The target is an EthD domain-containing protein, or possibly one domain of it: MLNRSRRNGSLAALADREPLSDVQIYRQFYATNDLEEAEVCTLWNEIAGTLQVPADKLRPSDRFGTDIGVWFITSEELDALGDLAARHATQRGVKIDIASLATVDDYIKAFATRHT

The starting binder is a nanobody of 119 residues: EVQLVESGGGVVQPGGSLRLSCAASGFTISGYSMSWVRQAPGKGPEWVSRILSIGGIAYYADSVKGRFTISRDNSKNTLYLQMNSLRPEDTALYYCARWDFRRKRFDSSSQGTLVTVSS

Here is the predicted structure of the unmutated complex.
Amino acid sequence: MLNRSRRNGSLAALADREPLSDVQIYRQFYATNDLEEAEVCTLWNEIAGTLQVPADKLRPSDRFGTDIGVWFITSEELDALGDLAARHATQRGVKIDIASLATVDDYIKAFATRHT
Amino acid sequence: EVQLVESGGGVVQPGGSLRLSCAASGFTISGYSMSWVRQAPGKGPEWVSRILSIGGIAYYADSVKGRFTISRDNSKNTLYLQMNSLRPEDTALYYCARWDFRRKRFDSSSQGTLVTVSS
């Protein structure tokens, strides 16, 4: 239904996302960033699972907020992700301003392990 | 040791503005969901505003939406509440509080600063 019509000018944008697996996300957006694939995929699925958004519809440029596309995100879900980010920062010894993590990409690049 | 120390309260005329500050020590303020809560004379506490850790997303009670703005300054480890177009019903003791996500409760709060809106 969503892919077949535009009821309000924004529905076409919401319906247009092709599903991409976490491996496809890595290959398409992160393969040249010198980041460990397993970590990128783990963090990707963590974000999606925590926010209760389909992982295959999530994109690096998505901004954290009350919705991503058609998916409503509660303040409790965003709190949970913020708690996970704070724990990642502590465990990895990364000094980072959690509030500066505005996009999914910011989160991935902040915490994924680089190849050595 | 976690501490929250607020300031900026006072007496102001209706339509006026005040900026409340809440300086944090013992933790990094941007890593937590932070709230402003108020308690009017003879009433229970009322949640006013919250700013989340990730993305800095802000929420407001309907009674203050459009008039109040929550923010923080990470370089000063300080939370703010900008209160504009103040009304007599905004008169209250204002606190800042840190949310404990795991326990689903506030685990630290300031002592409170009085805001009185009257002519």

The site takes in a helical stretch of the target from S75 to T90, a loop carrying F64, G65 and T66, and the segment from D97 to A102. It mixes hydrophobic residues such as F64, L78, L81 and I98 with the acids D79 and D83. Numbering runs sequentially along each chain and follows no antibody scheme. Nothing here is measured in a lab: the structures are computed, and so is each effect.

Problem: Is the nanobody predicted to bind the target better with S30Y/G31I/I54Y/Y59W?

Solution: No, far worse. In the parent sequence, meaning the best design so far, binder I54 sits among target F64, L78, L81, G82, L101 and Y107. Binder S30 hydrogen-bonds to target D97, and binder Y59 rests against target T66 and S75. Every change adds bulk, so crowding is plausible, but the candidate cannot be placed reliably enough to tell.

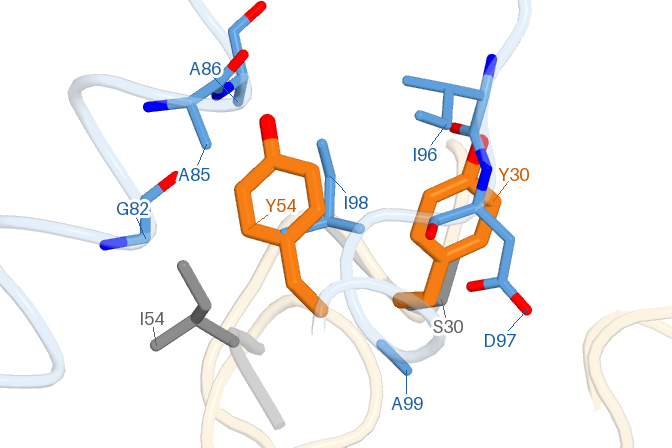
I54Y/S30Y laid onto the parent's pose near target G82, D97 and I98, with old side chains gray, new ones orange and target residues blue. The close-ups each come from a single predicted structure, whose polar contacts are dashed; a bond that most other predictions lack is treated as absent in the text.

Problem: In which direction does S30M/L52R/I54Y/I57M push predicted binding?

Solution: Steeply downward, and no dependable pose emerges. In the parent, L52, I54 and I57 of the binder's second binding loop, CDR2, all touch target L78. A charged arginine and a large tyrosine may suit that greasy surface poorly, while methionine at binder position 30 lacks the hydroxyl that serine offers target D97.

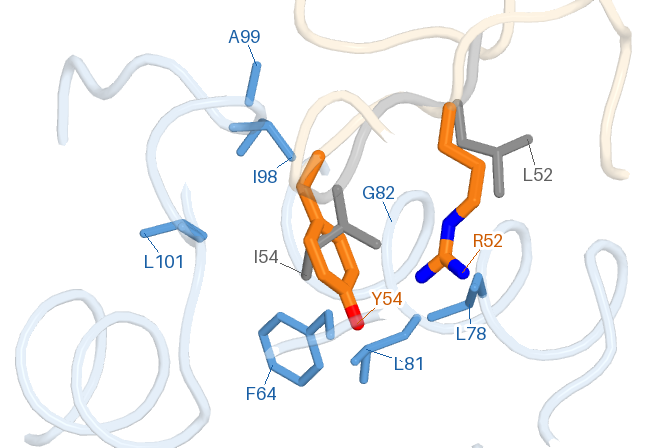
I54Y/L52R laid onto the parent's pose beside target F64, L78 and L81.

Problem: How does S53N/I54R alter the way the binder is expected to recognise the target?

Solution: Recognition worsens greatly, leaving the binding position uncertain. Binder S53 only grazes target G82, I98 and A99, so there is little contact to lose there. The likelier trouble is arginine at 54, which would bring a charge into the hydrophobic pocket that isoleucine occupies.

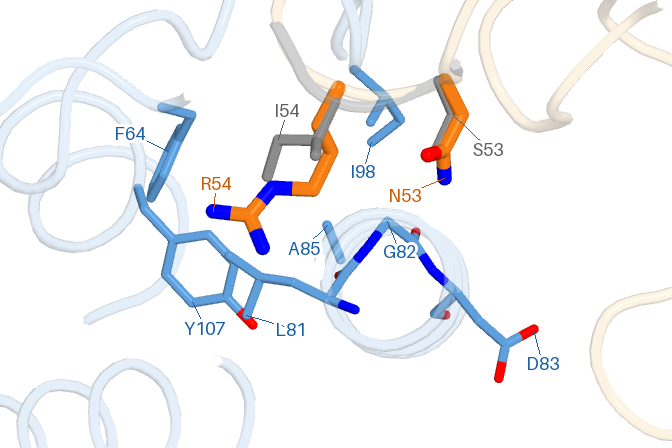
I54R/S53N laid onto the parent's pose among target F64, L81, G82 and I98.

Problem: I'm curious what you think: does S30G/S53R/I54P/F101L leave the target bound more firmly in the model than the parent sequence does?

Solution: No, much less firmly, and the modelled arrangement is unreliable. Proline could distort CDR2 where it enters the pocket, and leucine removes the ring that binder F101 lays against target D79, A80 and D83. With four changes together, none can be singled out.

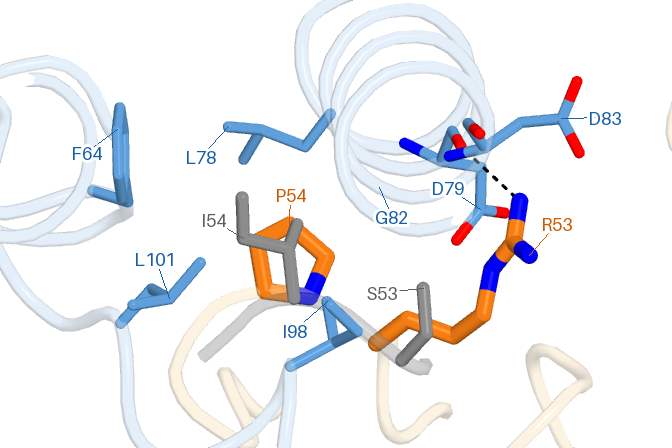
I54P/S53R with target F64, L78, D79 and D83.

Problem: Does the binder bind better, by prediction, with S53M/F101N?

Solution: Yes, better, and this candidate becomes the parent sequence. Where serine hardly reached the target, binder M53 lies against target D79 and G82 and makes a backbone hydrogen bond with target A99. The backbones of binder G55 and target I98 also pair up. Glycine has no side chain, so target G82 plausibly leaves room on the helix for methionine.

Binder N101 keeps only target D79 from the phenylalanine's contacts. The binder also loses the S30 hydrogen bond to target D97 and the salt bridges from R50 and R102 to target D79 and D83. The new fit seems to outweigh these losses, though either change could be responsible.

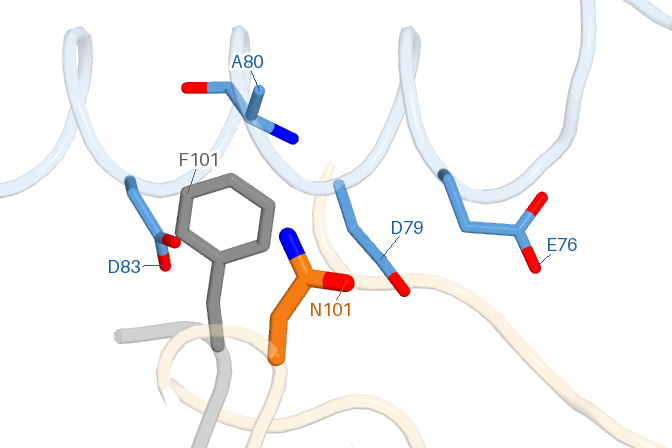
F101N beside target D79, A80 and D83.

Problem: Which way does G31F/R102S move computed binding?

Solution: Nowhere; it stays about level, and the parent sequence is kept. Binder F31, in CDR1, reaches target I98, whereas glycine had no stable partner. Neither arginine nor serine at binder position 102 holds a lasting contact. An added hydrophobic contact evidently does not guarantee a better design.

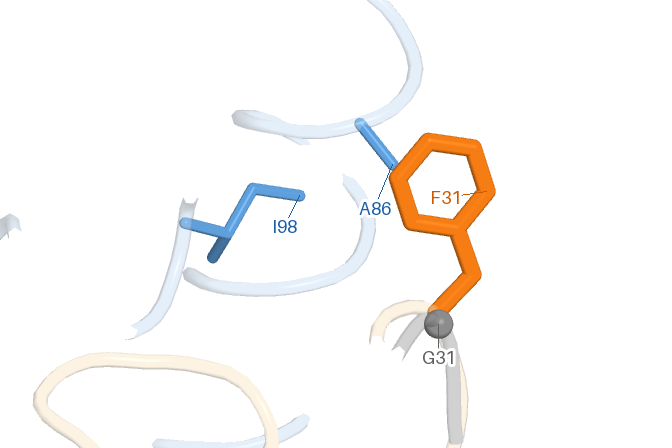
G31F with target A86 and I98.

Problem: How does I54F/G55D/N101R alter modelled recognition?

Solution: It worsens sharply, with no trustworthy placement. In the parent, binder I54 fills the pocket while G55 makes backbone hydrogen bonds with target I98 and L101. A rigid ring and an adjacent acid may upset this close approach. The part played by arginine, replacing binder N101 beside target D79, cannot be separated out.

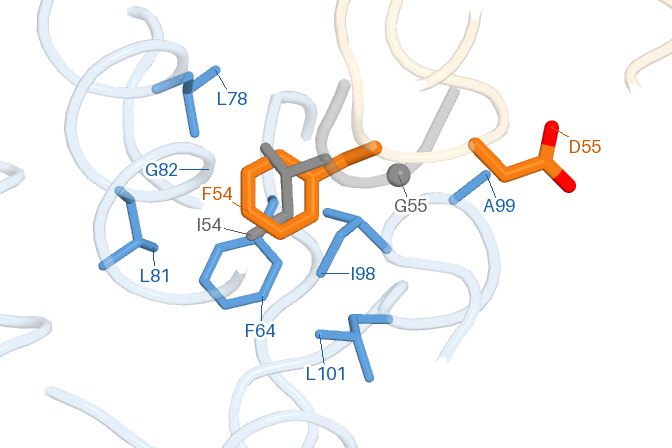
I54F/G55D among target F64, L78, I98 and L101.

Problem: I would value your insight here: is the target predicted to be held more firmly with S33T/I54V/Y59N/K104E?

Solution: No, far less firmly, and the candidate finds no convincing pose. Valine would reach less deeply into the pocket, and asparagine removes the ring resting on target T66 and S75. Threonine may disturb the hydrogen bond from binder S33 to target D79. Binder K104 only brushes target E76, but glutamate there could be repelled.

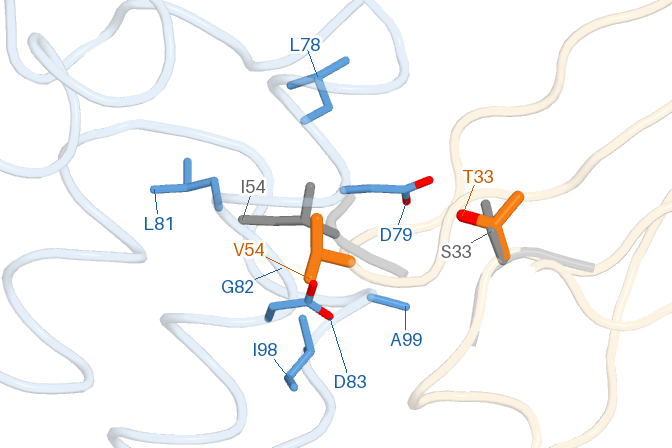
I54V/S33T laid onto the parent's pose near target L78, D79 and L81.

Problem: Is the binder expected to bind better with G31F/Y32H/G55A?

Solution: Yes, better, and all three changes join the parent sequence. Binder F31 now lies against target A86 and I98, while H32, like the tyrosine before it, has no regular contact. Binder A55 retains the backbone hydrogen bond with target I98 but loses that with target L101. Since G31F brought no gain alongside R102S, the other changes or the combination may matter; alanine could, for example, stiffen the loop.

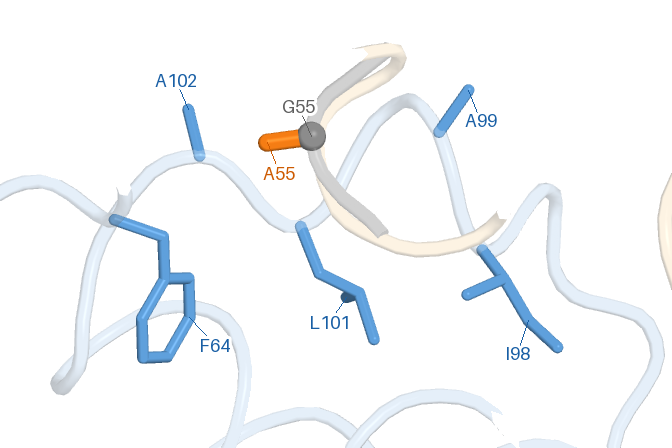
G55A beside target F64, I98 and L101.

Problem: In which direction does I29F/I54L/D100N/R103L push predicted binding?

Solution: Upward, so this candidate is the new parent sequence. Binder L54 still meets target F64, L81 and I98, but gives up target L78 and Y107. Binder positions 29, 100 and 103 make no sustained contact before or after. Binder N101 gains a hydrogen bond to target D83, while binder M53 loses touch with target D79. The contacts do not clearly explain the gain, although removing the charge of binder D100 might help CDR3 settle beside the acidic helix.

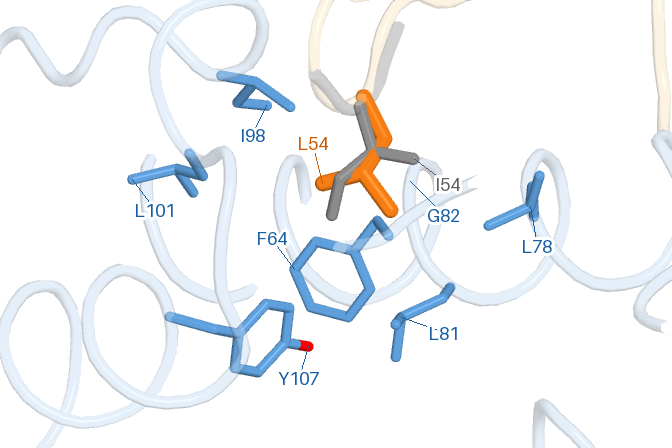
I54L among target F64, L78, L81, I98 and Y107.

Problem: What does R50Q/L52Y do to recognition in the model?

Solution: Recognition worsens, and the parent stays. Binder R50 hydrogen-bonds to target S75, whereas the shorter glutamine merely skims target D79. Binder Y52 keeps target L78 and adds D79, to which binder W99 also gains a hydrogen bond, but binder Y59 comes away from target S75. Losing the hold on S75 may cost more than the new contacts return.

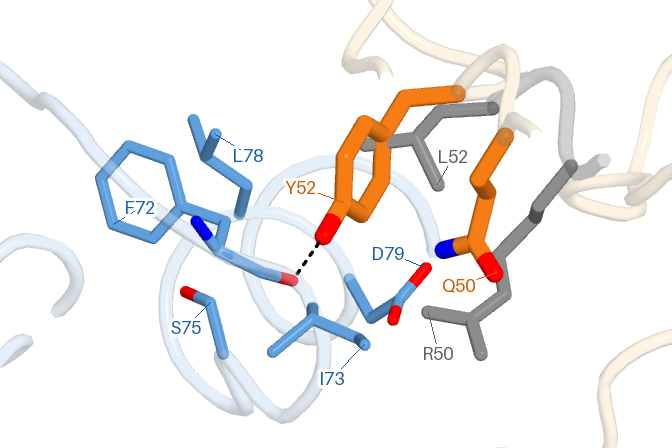
L52Y/R50Q with target S75, L78 and D79.

Problem: I wonder how you would judge L52Y/A55D: is the predicted hold firmer than that of the parent sequence?

Solution: No, much weaker, with no credible pose. Binder A55 nestles against target F64 while its backbone bonds to target I98, so aspartate would put a charge in hydrophobic surroundings. Tyrosine, replacing the leucine against target L78, also appeared in the previous candidate and may share the blame.

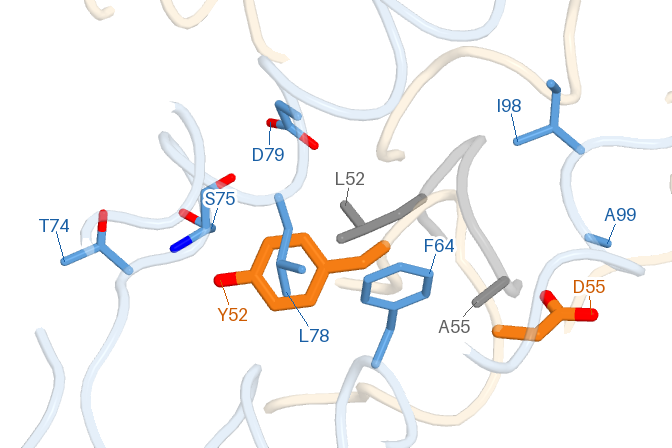
L52Y/A55D near target F64, L78, D79 and I98.

Problem: Does F31L/S33N/G56R/I57G give better computed binding?

Solution: No, far worse, and where the binder sits becomes unclear. Glycine strips away the side chain that binder I57 sets against target F64, G65 and L78, while arginine adds bulk next door. The other changes may disturb binder F31 on target A86 and I98, and the bond from binder S33 to target D79.

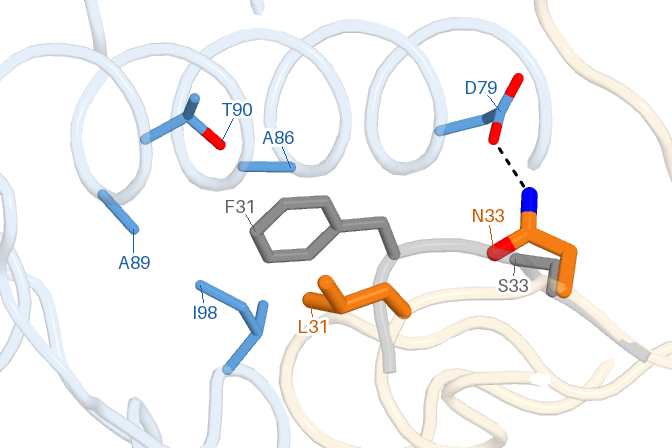
F31L/S33N with target D79, A86 and I98.

Problem: Where does L52H/L54D/I57V/N101V send expected binding?

Solution: A long way down, without a reliable pose to inspect. Burying aspartate among target F64, L81 and I98 should be costly, and the changes at binder 52 and 57 could thin the hydrophobic cover over target L78. Valine at binder 101 also lacks an amide to offer target D83.

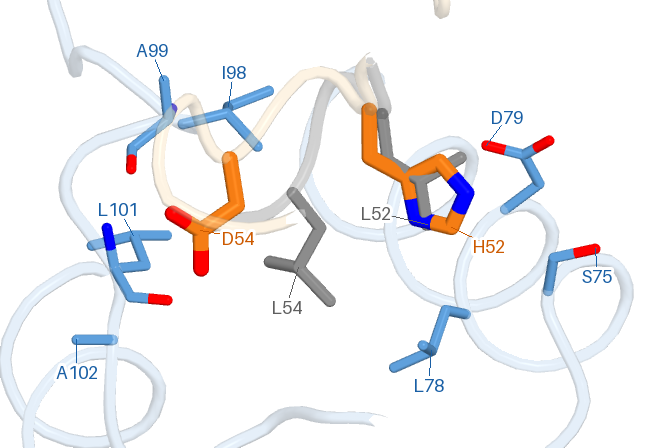
L54D/L52H laid onto the parent's pose near target L78, D79 and I98.

Problem: How does F31D/M53S/L54I/N101F alter predicted recognition?

Solution: Recognition worsens greatly. Binder D31 keeps target A86 but loses I98, and binder S53 keeps the backbone bond with target A99 but loses G82 and D83. Binder I54 and F101, both starting residues, touch more of the target than those they replace. Binder R102 regains its salt bridge with target D83, though close to the like charge of target R87. The lost packing at binder 31 and 53 may outweigh these additions.

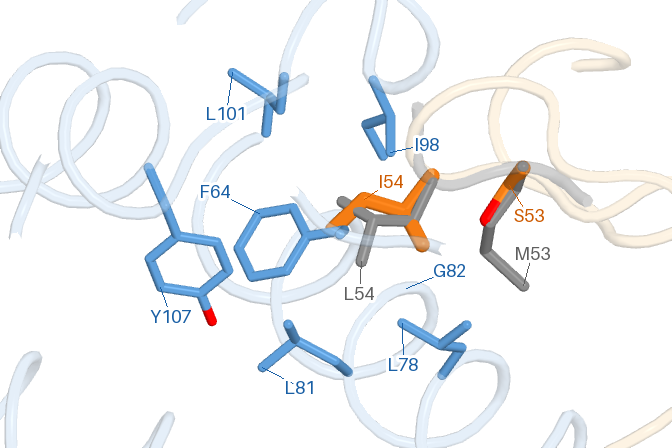
L54I/M53S among target F64, L81, G82 and I98.

Problem: I'd welcome your view on A55Y/N101R: does it leave the target more firmly bound in the model?

Solution: No, far less firmly. Binder Y55 keeps the backbone bond with target I98 but trades target F64 for R63, L101 and A102, hydrogen-bonding to R63. Binder R101 forms a salt bridge with target D83 in place of asparagine's hydrogen bond, and binder K104 forms another with target E76. These contacts look favorable and do not explain the result.

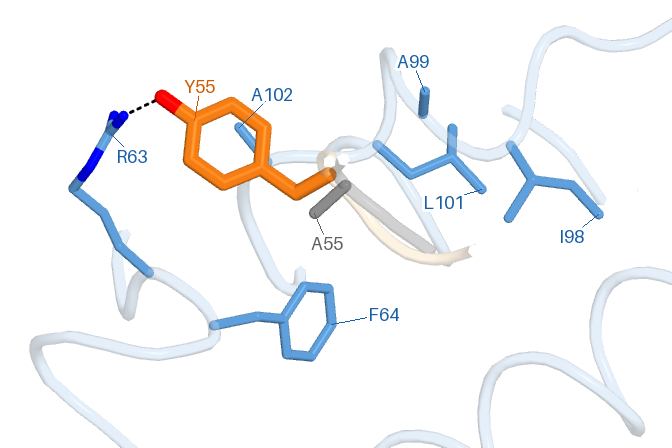
A55Y beside target R63, F64, L101 and A102.

Problem: Is binding predicted to be better with F31M/L54F/Y59S/N101W?

Solution: No, far worse. Binder M31 preserves the contacts with target A86 and I98. Binder F54 spreads across the pocket, adding target L78, G82, A85, L101 and Y107 but losing I98. Binder S59 no longer reaches target S75, and binder W101 covers target D79, A80 and D83 without the hydrogen bond. Those losses, or strain from the larger rings, may account for the fall.

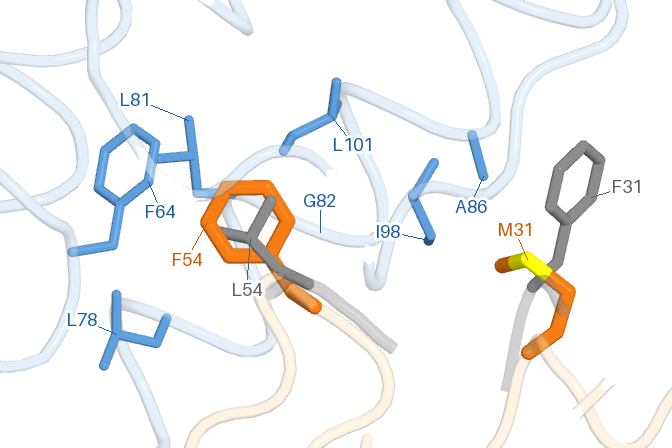
L54F/F31M with target F64, L81, A86 and I98.

Problem: In which direction does S33T/L52Y/A55L push modelled binding?

Solution: Strongly downward, and the candidate cannot be positioned with confidence. Each change enlarges a side chain already at the interface: binder S33 at target D79, binder L52 at target L78, and binder A55 at target F64. Overcrowding is a reasonable guess.

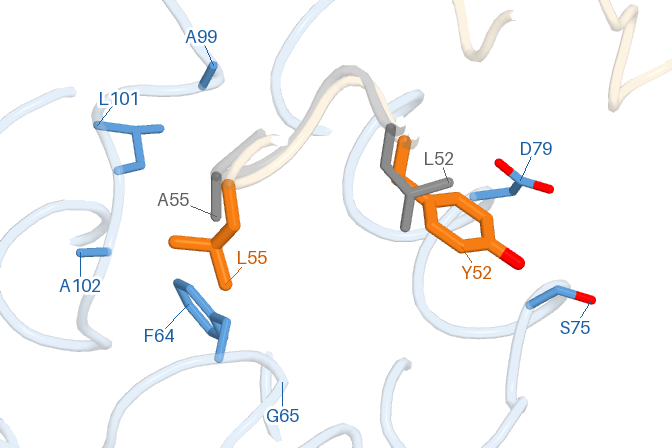
A55L/L52Y near target F64, G65, S75 and D79.

The best design overall carries I29F/G31F/Y32H/S53M/I54L/G55A/D100N/F101N/R103L. It is predicted to bind far better than the starting nanobody, with moderate confidence in its modelled interface.

Its sequence is: EVQLVESGGGVVQPGGSLRLSCAASGFTFSFHSMSWVRQAPGKGPEWVSRILMLAGIAYYADSVKGRFTISRDNSKNTLYLQMNSLRPEDTALYYCARWNNRLKRFDSSSQGTLVTVSS

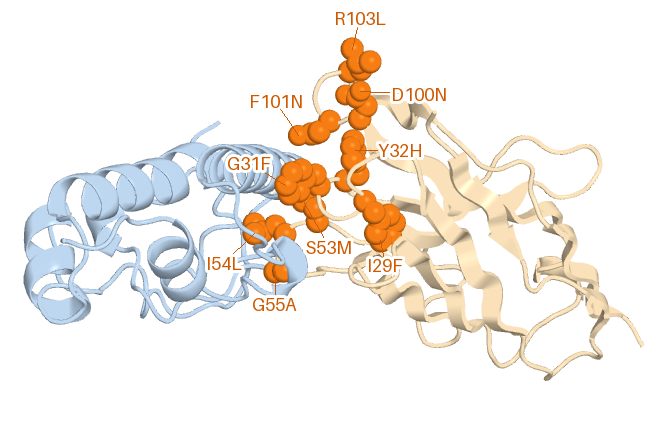
The whole final complex, with the target pale blue, the binder pale orange and the side chains that differ from the start as orange spheres.

The predictions favor a binder built around a hydrophobic CDR2. Leucine at 54 sits among target F64, L81 and I98, a pocket that also accepts isoleucine. Methionine at 53 lies over target G82 and D83, and a small residue at 55, alanine in the best design, fits beside target F64. The backbones of these last two pair with target A99 and I98. Binder L52 and I57 cover target L78, and binder F31 extends the contact to target A86 and I98.

Around that core, the favored design uses polar side chains for hydrogen bonds: binder S33 to target D79, binder R50 to target S75, binder N74 to target D97, and binder N101 to target D83. It also keeps the ring of binder Y59 against target S75.

The predictions disfavor candidates with a charged, aromatic or shortened residue at binder 54, a bulky or acidic one at 55, or a replacement for L52 or N101. Because these changes always came with others, treat them as patterns and not as isolated effects. Extra contacts and salt bridges alone are a poor guide to predicted binding on this target.